Mutating an antibody Fv against the exodeoxyribonuclease 7 small subunit

The target was the exodeoxyribonuclease 7 small subunit from Alphaproteobacteria: MADDIAALSFEDALAELETIVRGLEGGKQKLEEAITCYERGATLRRHCEAKLAEAEARVQAIVERADGSLALKAMD

The starting Fv, with each chain numbered sequentially, was: VH: EVQLQESGPGLVKPSQSLSLTCTVTGYSITSGSDWNWLRQLPGNKLEWMGYIKDYGYTLYNPSLKRRISITRDTSKNQFFLQLNSVTTEDTATYYCARTGEDNLYGMDYWGQGTSVTVSS VL: DIQMTQTTSSLSASLGDRVTISCRASQDVFSFLNWYQQKPDGTVKLLIYYADDLESGVPSRFSGSGSGTDYSLTISNLDQDDIATYFCQQGFRIPYTFGGGTKLEIK

A model of the two together, with the target as the first chain:
């Protein structure tokens, strides 16, 4: 289960996370499905955070290579 | 009373671009929901192509990734499909559809479908 | 991609019968499973969403069931108006995917 999440792009993981959150907020899920979806959602959230941190690091490297003459805004 | 209607040319030559319009009445495309394009290929093969969300974010089927564009004109309450570099394999009936908010992403309203043939 | 399989491509039944159409997902879709009816003229309607919830305006003789990877659509008291092709669709993971369809005929 977690291994299939690791292969997702940020955008695909975010779309799946949105589906899970809307299902949980809708209150129609059976208890076992809700627990499983909650656990999967937590894993997806961490995956999205990791992808975002990776992207921030790439942007920071671009800013540093620009030699400071006209730097792009750092992602903090 | 939400209604969707596809429109556009029924015949497109290979290597050209396919462009379709979905006109929506009875619900504003900026008020919620996902606004989808789908197609039905020969052999009953339904394929989700992508959507544009009510706030403008797009997401596409990876199988179409660099050929597809979905855009919109909110003043006309329309959204659009563009599929570039078409081949005969893109011959299909094309549908637009709304993903409902109350039914956990079921597509609750569909257009009538429009047939598009890609041929020399 | 999540593959959706409807192993029965065509089904023939009599008026008043009960039929069950099966759908299998290649992985768990957590009940984010929808059923659609496509009439011979090409029009498509949502019947069932979230595996077993009936869409507004759909007759109660339609019902859905299942969880995990195995889902079913049951049509009771078949009517002439039920001549159509029925598709399952997972709405859990992009790209959304459909089964190959089950064509229902009334003999």
């Amino acid at each position: 289960m977690a291994d299939d999440i690791a292969a997702l792009s940020f955008e695909d993981a975010l779309a799946e996370l949105e589906t899970i959150v809307r299902g949980l907020e809708g209150g129609k899920q059976k208890l076992e499905e809700a627990i499983t979806c909650y656990e999967r959602g937590a894993t997806l959230r961490r995956h999205c955070e990791a992808k975002l941190a990776e992207a921030e690091a790439r942007v920071q490297a671009i800013v540093e290579r620009a030699d400071g003459s006209l730097a792009l805004k750092a992602m903090d | 009373e939400v209604q969707l209607q596809e429109s556009g040319p029924g015949l497109v030559k290979p290597s050209q671009s396919l462009s379709l319009t979905c006109t929506v009445t009875g619900y504003s495309i900026t008020s919620g929901s996902d606004w989808n394009w789908l197609r039905q290929l020969p052999g009953n093969k339904l394929e989700w192509m992508g959507y544009i969300k009510d706030y403008g974010y797009t997401l596409y089927n990876p199988s179409l990734k660099r050929r597809i564009s979905i855009t919109r004109d909110t003043s006309k309450n329309q959204f659009f499909l563009q599929l570039n570099s078409v081949t005969t394999e893109d011959t299909a009936t094309y549908y637009c559809a709304r993903t409902g908010e109350d039914n956990l992403y079921g597509m609750d309203y569909w257009g009538q479908g429009t047939s598009v043939t890609v041929s020399s | 991609d999540i593959q959706m399989t409807q192993t029965t491509s065509s089904l023939s039944a009599s008026l008043g019968d009960r039929v069950t159409i099966s759908c299998r997902a290649s992985q768990d879709v957590f009940s984010f499973l929808n059923w659609y009816q496509q009439k011979p003229d090409g029009t498509v309607k949502l019947l069932i969403y979230y595996a077993d919830d009936l869409e507004s305006g759909v007759p109660s003789r339609f019902s859905g069931s299942g969880s995990g990877t195995d889902y079913s659509l049951t049509i009771s008291n078949l009517d002439q108006d039920d001549i159509a092709t029925y598709f399952c669709q997972q709405g859990f993971r992009i790209p959304y995917t459909f089964g190959g369809g089950t064509k229902l005929e009334i003999k």

All structures and effects on binding described here were computed, and none was measured.

Design 1. We began with light-chain F92L in CDR-L3. The starting Fv had no reliable pose, so F92 had no contacts to assign. The result was a better predicted binder and became the best design so far. L92 packed against target E16 and I20, suggesting that a smaller hydrophobic side chain fitted this helical surface more easily.

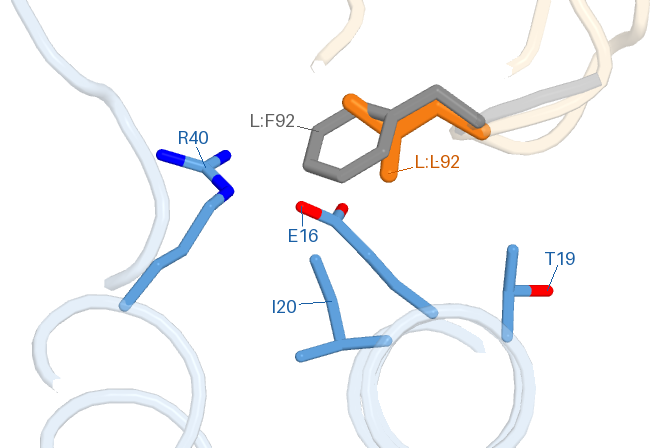
Light-chain F92L near target E16, T19, I20 and R40, with the old side chain gray, the new one orange and target residues blue. Only one of the repeated predictions is pictured each time, with dashes for its possible hydrogen bonds; the description keeps to bonds found in a majority of the models.

Design 2. Next came light-chain F30L and F32R in CDR-L1, plus the reversal L92F. F30 had rested on target T36, C37 and R40, F32 on T19, I20 and G23, and L92 on E16 and I20. This design was far less likely to bind, by the model. No dependable pose remained, perhaps because three hydrophobic contact points changed at once.

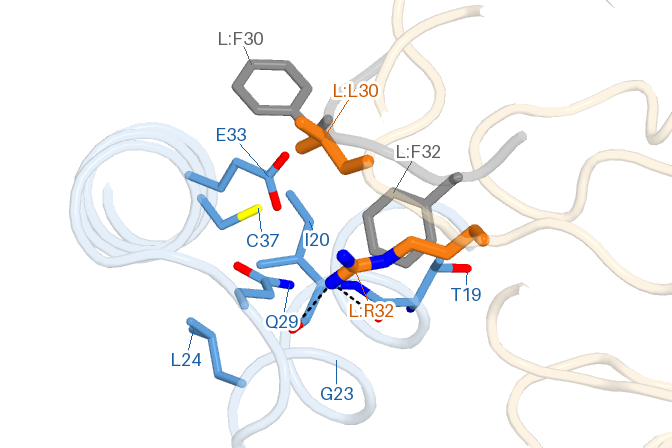
Light-chain F32R and F30L near target T19, I20, G23 and C37.

Design 3. Heavy-chain N103K changed a CDR-H3 residue with no consistent target contact. Predicted binding was essentially unchanged, and the mutation was set aside. The lysine found no steady partner either.

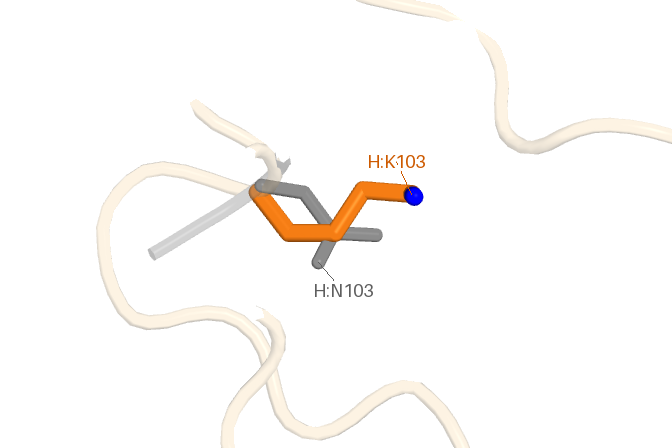
Heavy-chain N103K, with no target residue close enough to draw.

Design 4. This design combined light-chain S31G, F32W and R93T. S31 had grazed target E33, and F32 had lain on T19, I20 and G23. R93, in CDR-L3, had formed salt bridges with target D4 and E16 and packed on L8, though near the like-charged R40. Together the mutations were expected to hurt. The pose became uncertain; lost charge pairing or the bulkier tryptophan could have been responsible.

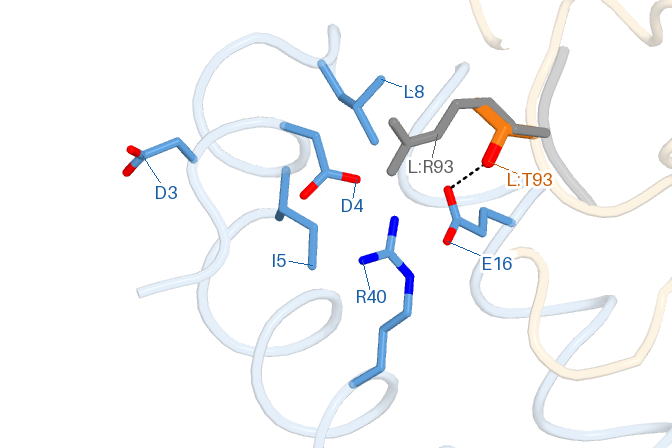
Light-chain R93T near target D4, L8, E16 and R40.

Design 5. In CDR-H3, heavy-chain N103K returned with L104Y and Y105P. N103 had lacked a partner, L104 had brushed target R22, and Y105 had packed against it. The model judged this design more likely to bind, and all three mutations were kept. Y104 now lay on target T19 and R22, P105 grazed T19, and K103 stayed free, while the heavy-chain E101 backbone lost its hydrogen bond to R22. Since N103K alone had been neutral, the gain probably involved the relocated aromatic ring or the stiffening proline.

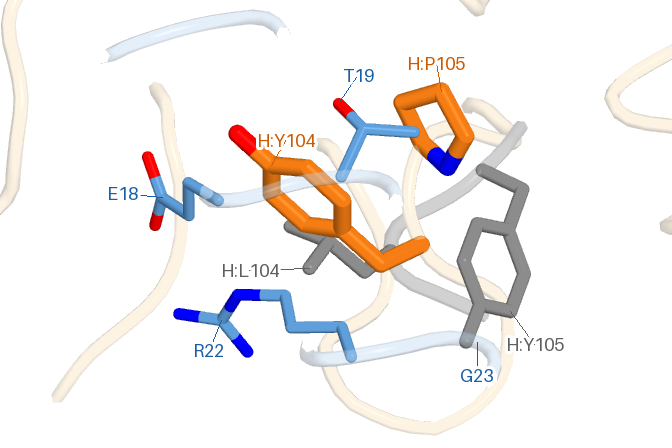
Heavy-chain L104Y and Y105P near target E18, T19, R22 and G23.

Design 6. Light-chain F30N, D53N and R93V came next. F30 had covered target T36, C37 and R40; D53, in CDR-L2, had paired with K28; and R93 had contacted L8 and paired with E16. The outcome was a poorer predicted binder. N30 retained only C37, and both salt bridges disappeared. New packing around target E11, D12 and A15 apparently could not compensate.

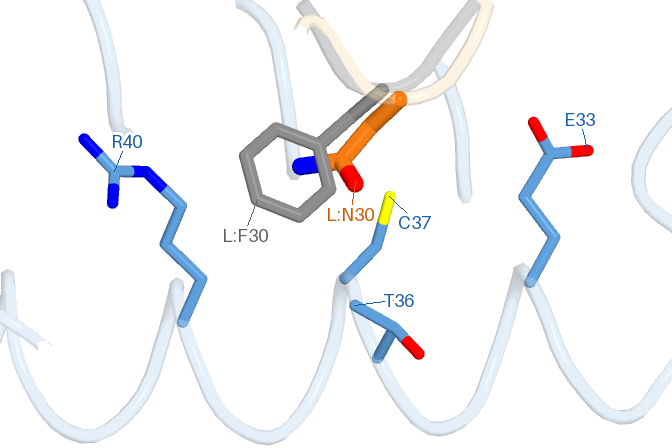
Light-chain F30N near target E33, T36, C37 and R40.

Design 7. Heavy-chain Y57F in CDR-H2 accompanied light-chain E55Q in CDR-L2 and I94P in CDR-L3. Y57 had skimmed target E11, I94 had skimmed D12 and A15, and E55 had made no steady contact. By the model, binding was about as likely as before, so none was adopted. P94 settled on target A15, and light-chain L92 traded packing on I20 for a backbone hydrogen bond to T19, changes that may have balanced out.

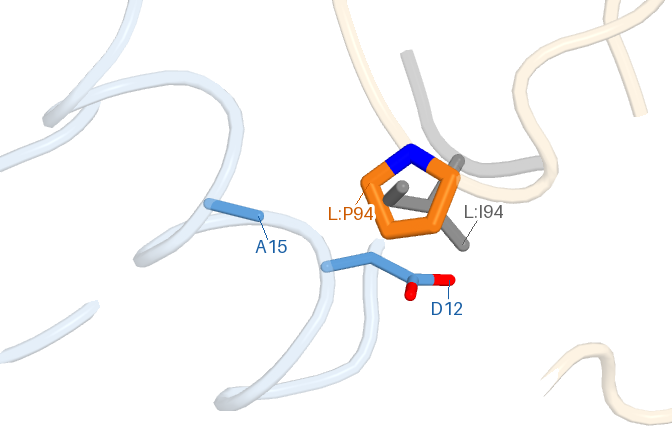
Light-chain I94P beside target D12 and A15.

Design 8. Light-chain G91Y replaced a CDR-L3 glycine in faint contact with target T19. This mutation was expected to hurt. Y91 packed on T19, while heavy-chain Y104 moved from T19 to G23 and heavy-chain K53 came near the like-charged target R22. The new ring may have displaced a useful contact in this setting.

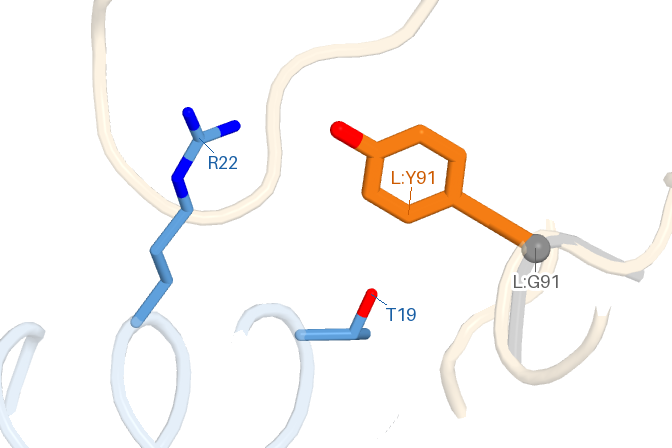
Light-chain G91Y near target T19 and R22.

Design 9. Heavy-chain L59R in CDR-H2 joined light-chain D53L and I94P. L59 had only brushed target E11, D12 and A15, D53 had paired with K28, and I94 had grazed D12 and A15. A better predicted binder emerged and became the best design so far. R59 formed a salt bridge with target D12, packed on E11 and hydrogen-bonded to its backbone. L53 kept the packing on K28 without the charge pair, and P94 sat on A15. Arginine meeting an acidic patch was a plausible explanation, though it was not tested alone.

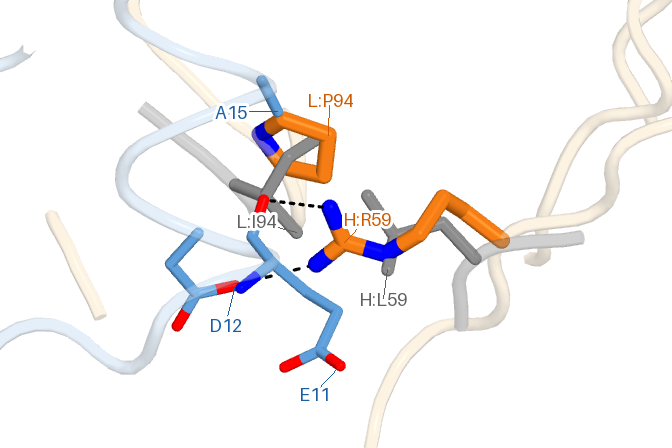
Heavy-chain L59R and light-chain I94P near target E11, D12 and A15.

Design 10. Heavy-chain R59K and Y104I were combined with light-chain F32H and the framework mutation Y49V. R59 had held target E11 and D12, and Y104 had hydrogen-bonded to E18 and packed on E18, T19 and R22. F32 had covered target T19, I20 and G23, while Y49 had hydrogen-bonded to K28. Binding became much less likely, by the model. K59 and I104 made only glancing contacts, H32 kept just T19, and V49 lost touch. Preserving the charge at heavy-chain 59 had not preserved its salt bridge.

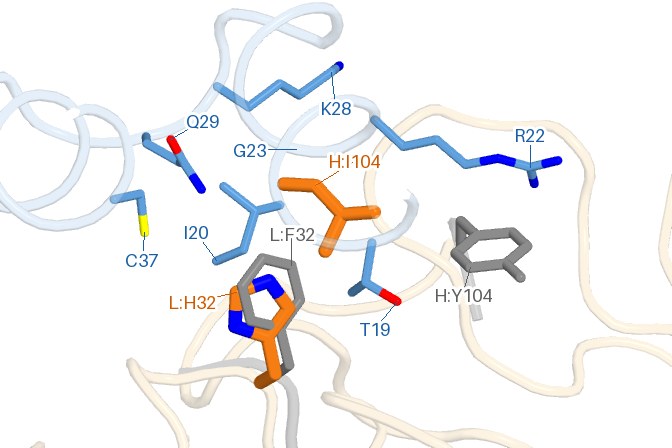
Light-chain F32H and heavy-chain Y104I near target T19, I20, R22, G23 and K28.

Design 11. Here heavy-chain R59L and Y104Q came with light-chain Q27M, in CDR-L1, and L92R. R59 had engaged target E11 and D12, and Y104 had engaged E18, T19 and R22. Q27 had grazed target D4, and L92 had contacted E16 and T19. This was a much poorer predicted binder. R92 gained salt bridges to target D4 and E16 but sat near R40, while L59 lost the D12 pairing and Q104 retained only R22. Those costs seemingly outweighed the new charge pairs.

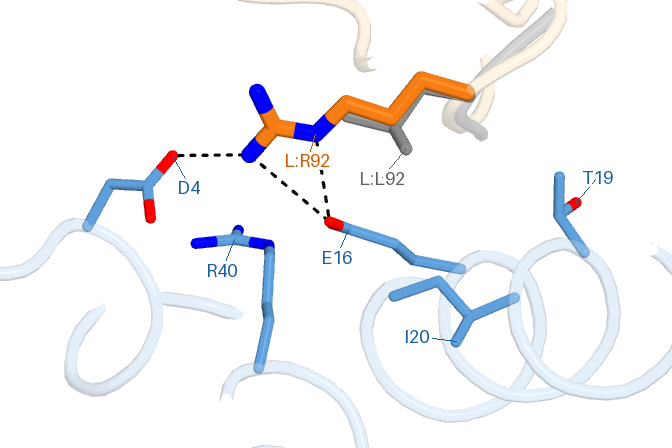
Light-chain L92R near target D4, E16, T19, I20 and R40.

Design 12. Heavy-chain K53G in CDR-H2 accompanied light-chain F30R, G91P and R93L. K53 had paired with target E18, near R22, and R93 with E16; F30 had packed on T36 and R40, and G91 had grazed T19. The set was expected to hurt. Both salt bridges vanished, R30 brought positive charge beside target R40, and heavy-chain Y104 lost several contacts. Poorer charge matching probably contributed, despite new CDR-H3 backbone hydrogen bonds to target R22.

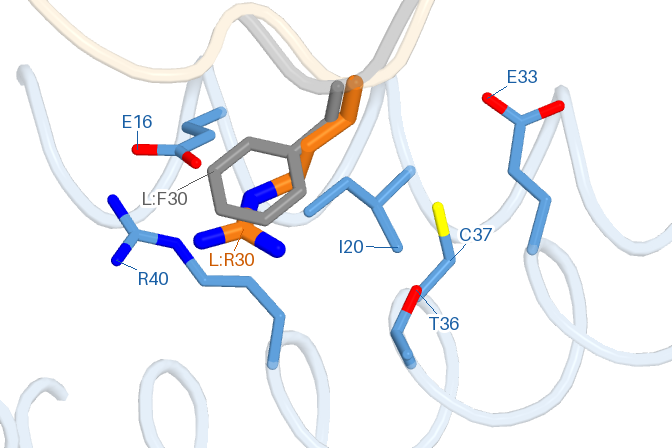
Light-chain F30R near target T36, C37 and R40.

Design 13. Three aromatic residues changed through heavy-chain Y104R and light-chain F32I and Y50H. Y104 had contacted target E18, T19 and R22, and F32 had contacted T19, I20 and G23. Y50, in CDR-L2, had packed on and hydrogen-bonded to target Q29. The model rated the design far less likely to bind. H50 preserved the Q29 contacts, but R104 had no steady partner and I32 reached only T19, pointing toward those two lost rings.

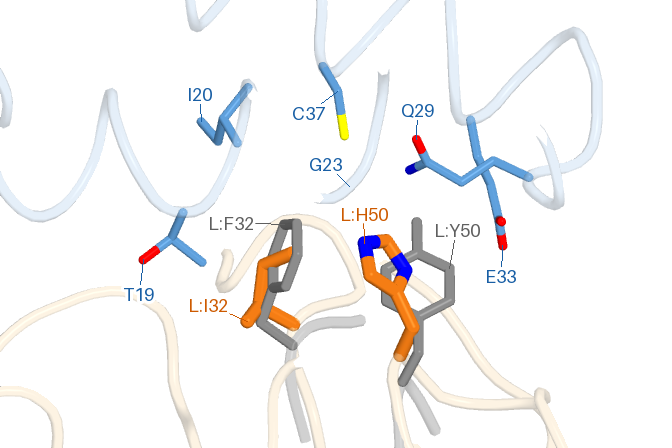
Light-chain F32I and Y50H near target T19, I20, G23 and Q29.

Design 14. Heavy-chain Y57N and R59K were tried with light-chain F30Q. Y57 had skimmed target E11, R59 had held E11 and D12, and F30 had rested on T36 and R40. These mutations were expected to hurt badly. Neither N57 nor K59 kept a steady contact, and Q30 retained only R40. Lysine again seemed unable to stand in for arginine's broader hydrogen-bonding group.

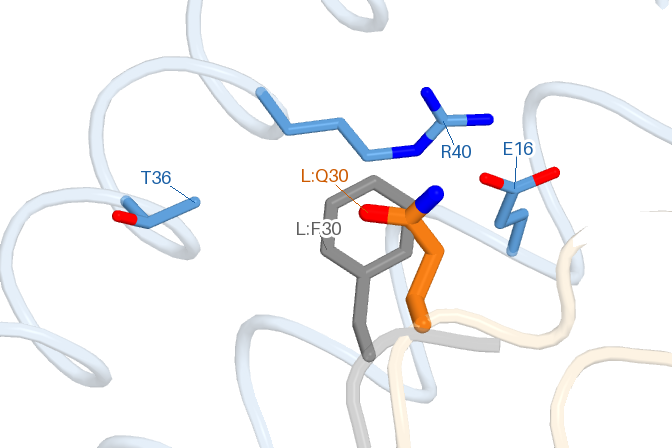
Light-chain F30Q near target E16, T36 and R40.

Design 15. Light-chain F32W, Y50D and P94R altered all three light-chain CDRs. F32 had lain on target T19, I20 and G23, Y50 on Q29, and P94 on A15. The result was a far poorer predicted binder. Without a trustworthy pose, the contacts could not tell us why.

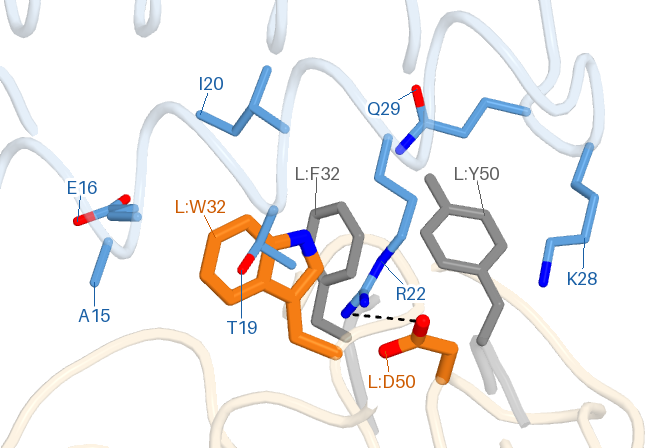
Light-chain F32W and Y50D near target T19, I20, K28 and Q29.

Design 16. Heavy-chain E101D, D102K and Y104G all fell in CDR-H3. E101 had brushed target R22 and D102 had brushed K28, whereas Y104 had engaged E18, T19 and R22. This version was less likely to bind, by the model. D101 still grazed R22 and K102 packed on target E25, but G104 had no steady contact. Removing the tyrosine's broad surface was the likeliest cost.

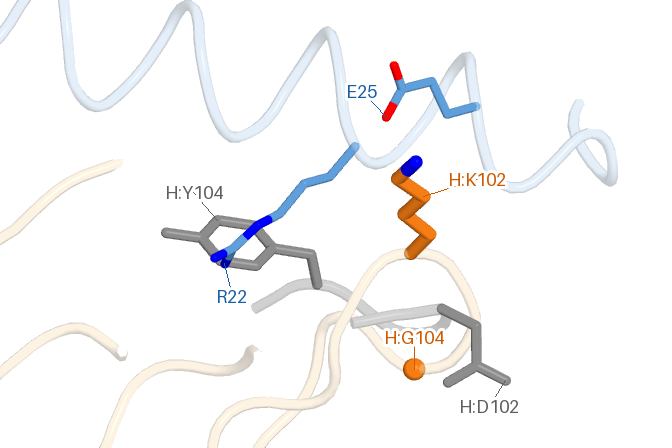
Heavy-chain Y104G and D102K near target R22 and E25, with the old binder laid onto the new pose.

Design 17. Heavy-chain G32D in CDR-H1 and D54A in CDR-H2 were combined with light-chain F30Y and G91Y. Neither heavy-chain residue had contacted the target steadily; F30 had packed on target T36 and R40, and G91 had grazed T19. The combination was expected to help and became the best design so far. Y30 packed on target T36, C37 and R40 and hydrogen-bonded to R40, while D32 and Y91 made only light contacts and A54 none. CDR-H3 also shifted: the heavy-chain E101 and D102 backbones bonded to target R22, and Y104 left E18 and T19. A ring with an added hydroxyl plausibly suited light-chain 30, but no mutation could be credited individually, and G91Y had been unfavorable alone.

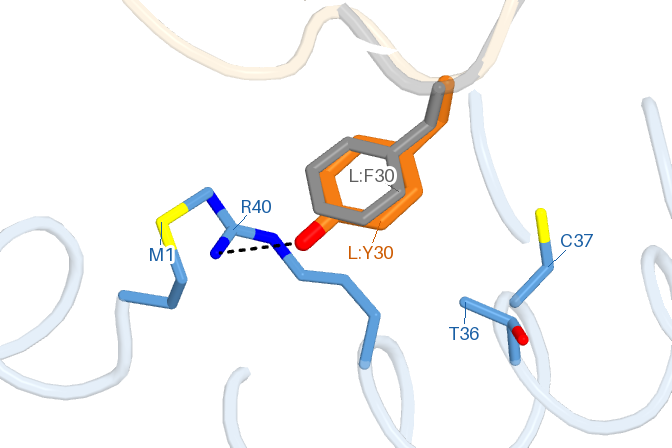
Light-chain F30Y near target M1, T36, C37 and R40.

Design 18. Heavy-chain K103L and Y104F came with light-chain Y50K. K103 had packed on target R22, E25 and G26 and paired with E25. Y104 had lain along the target loop, hydrogen-bonding to the backbones of G23, G27 and K28, and Y50 had bonded to Q29 and E33. This design was a much poorer predicted binder. Some packing survived, but the salt bridge and these hydrogen bonds disappeared, as did the CDR-H3 backbone bonds to R22. The polar groups appeared to matter beyond side-chain bulk.

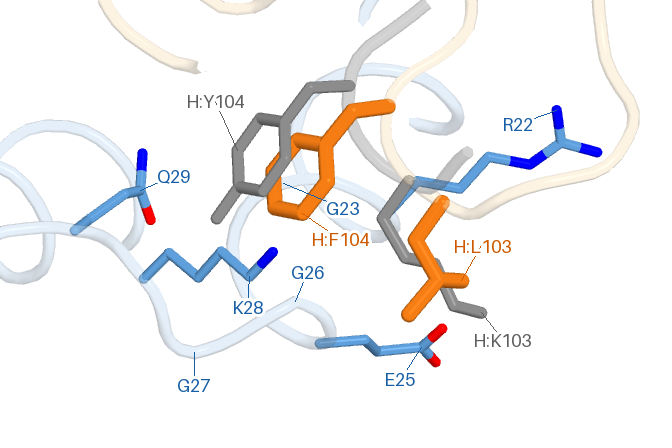
Heavy-chain Y104F and K103L near target R22, G23, E25, G26, G27 and K28.

The best overall was design 17, a far better predicted binder than the start, with a confidently modelled interface: VH: EVQLQESGPGLVKPSQSLSLTCTVTGYSITSDSDWNWLRQLPGNKLEWMGYIKAYGYTRYNPSLKRRISITRDTSKNQFFLQLNSVTTEDTATYYCARTGEDKYPGMDYWGQGTSVTVSS VL: DIQMTQTTSSLSASLGDRVTISCRASQDVYSFLNWYQQKPDGTVKLLIYYADLLESGVPSRFSGSGSGTDYSLTISNLDQDDIATYFCQQYLRPPYTFGGGTKLEIK

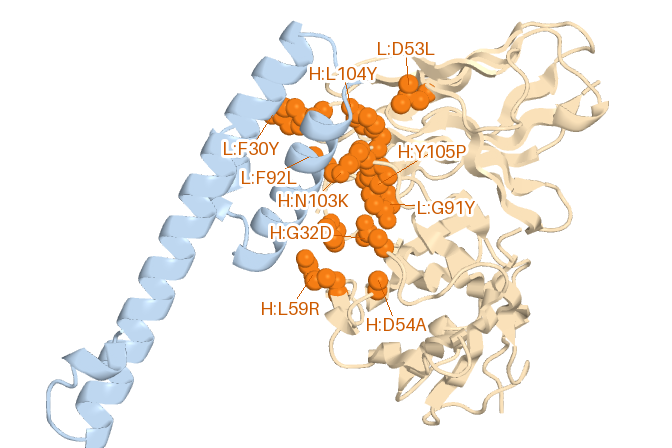
The final complex, with the target pale blue, the binder pale orange and side chains that differ from the start shown as orange spheres.

So what did this target want? On its helices, the predictions favored hydrophobic packing: light-chain L92 against target E16 and I20, F32 against T19 and I20, P94 against A15, and Y30 against T36, C37 and R40. At its acidic patches they favored arginine, with heavy-chain R59 on target E11 and D12 and light-chain R93 on E16. Around the target loop they favored side chains that both packed and made polar contacts: heavy-chain K103 with target E25, heavy-chain Y104 with the backbone of G23, G27 and K28, and light-chain Y50 with Q29 and E33.

The predictions argued against replacing light-chain F32, R93 or Y50, exchanging heavy-chain R59 even for lysine, giving up tyrosine at heavy-chain 104, or adding positive charge beside target R40. Most of these preferences were inferred from mutations made in groups, and light-chain G91Y showed that the same mutation could appear in both poorer and better predicted binders.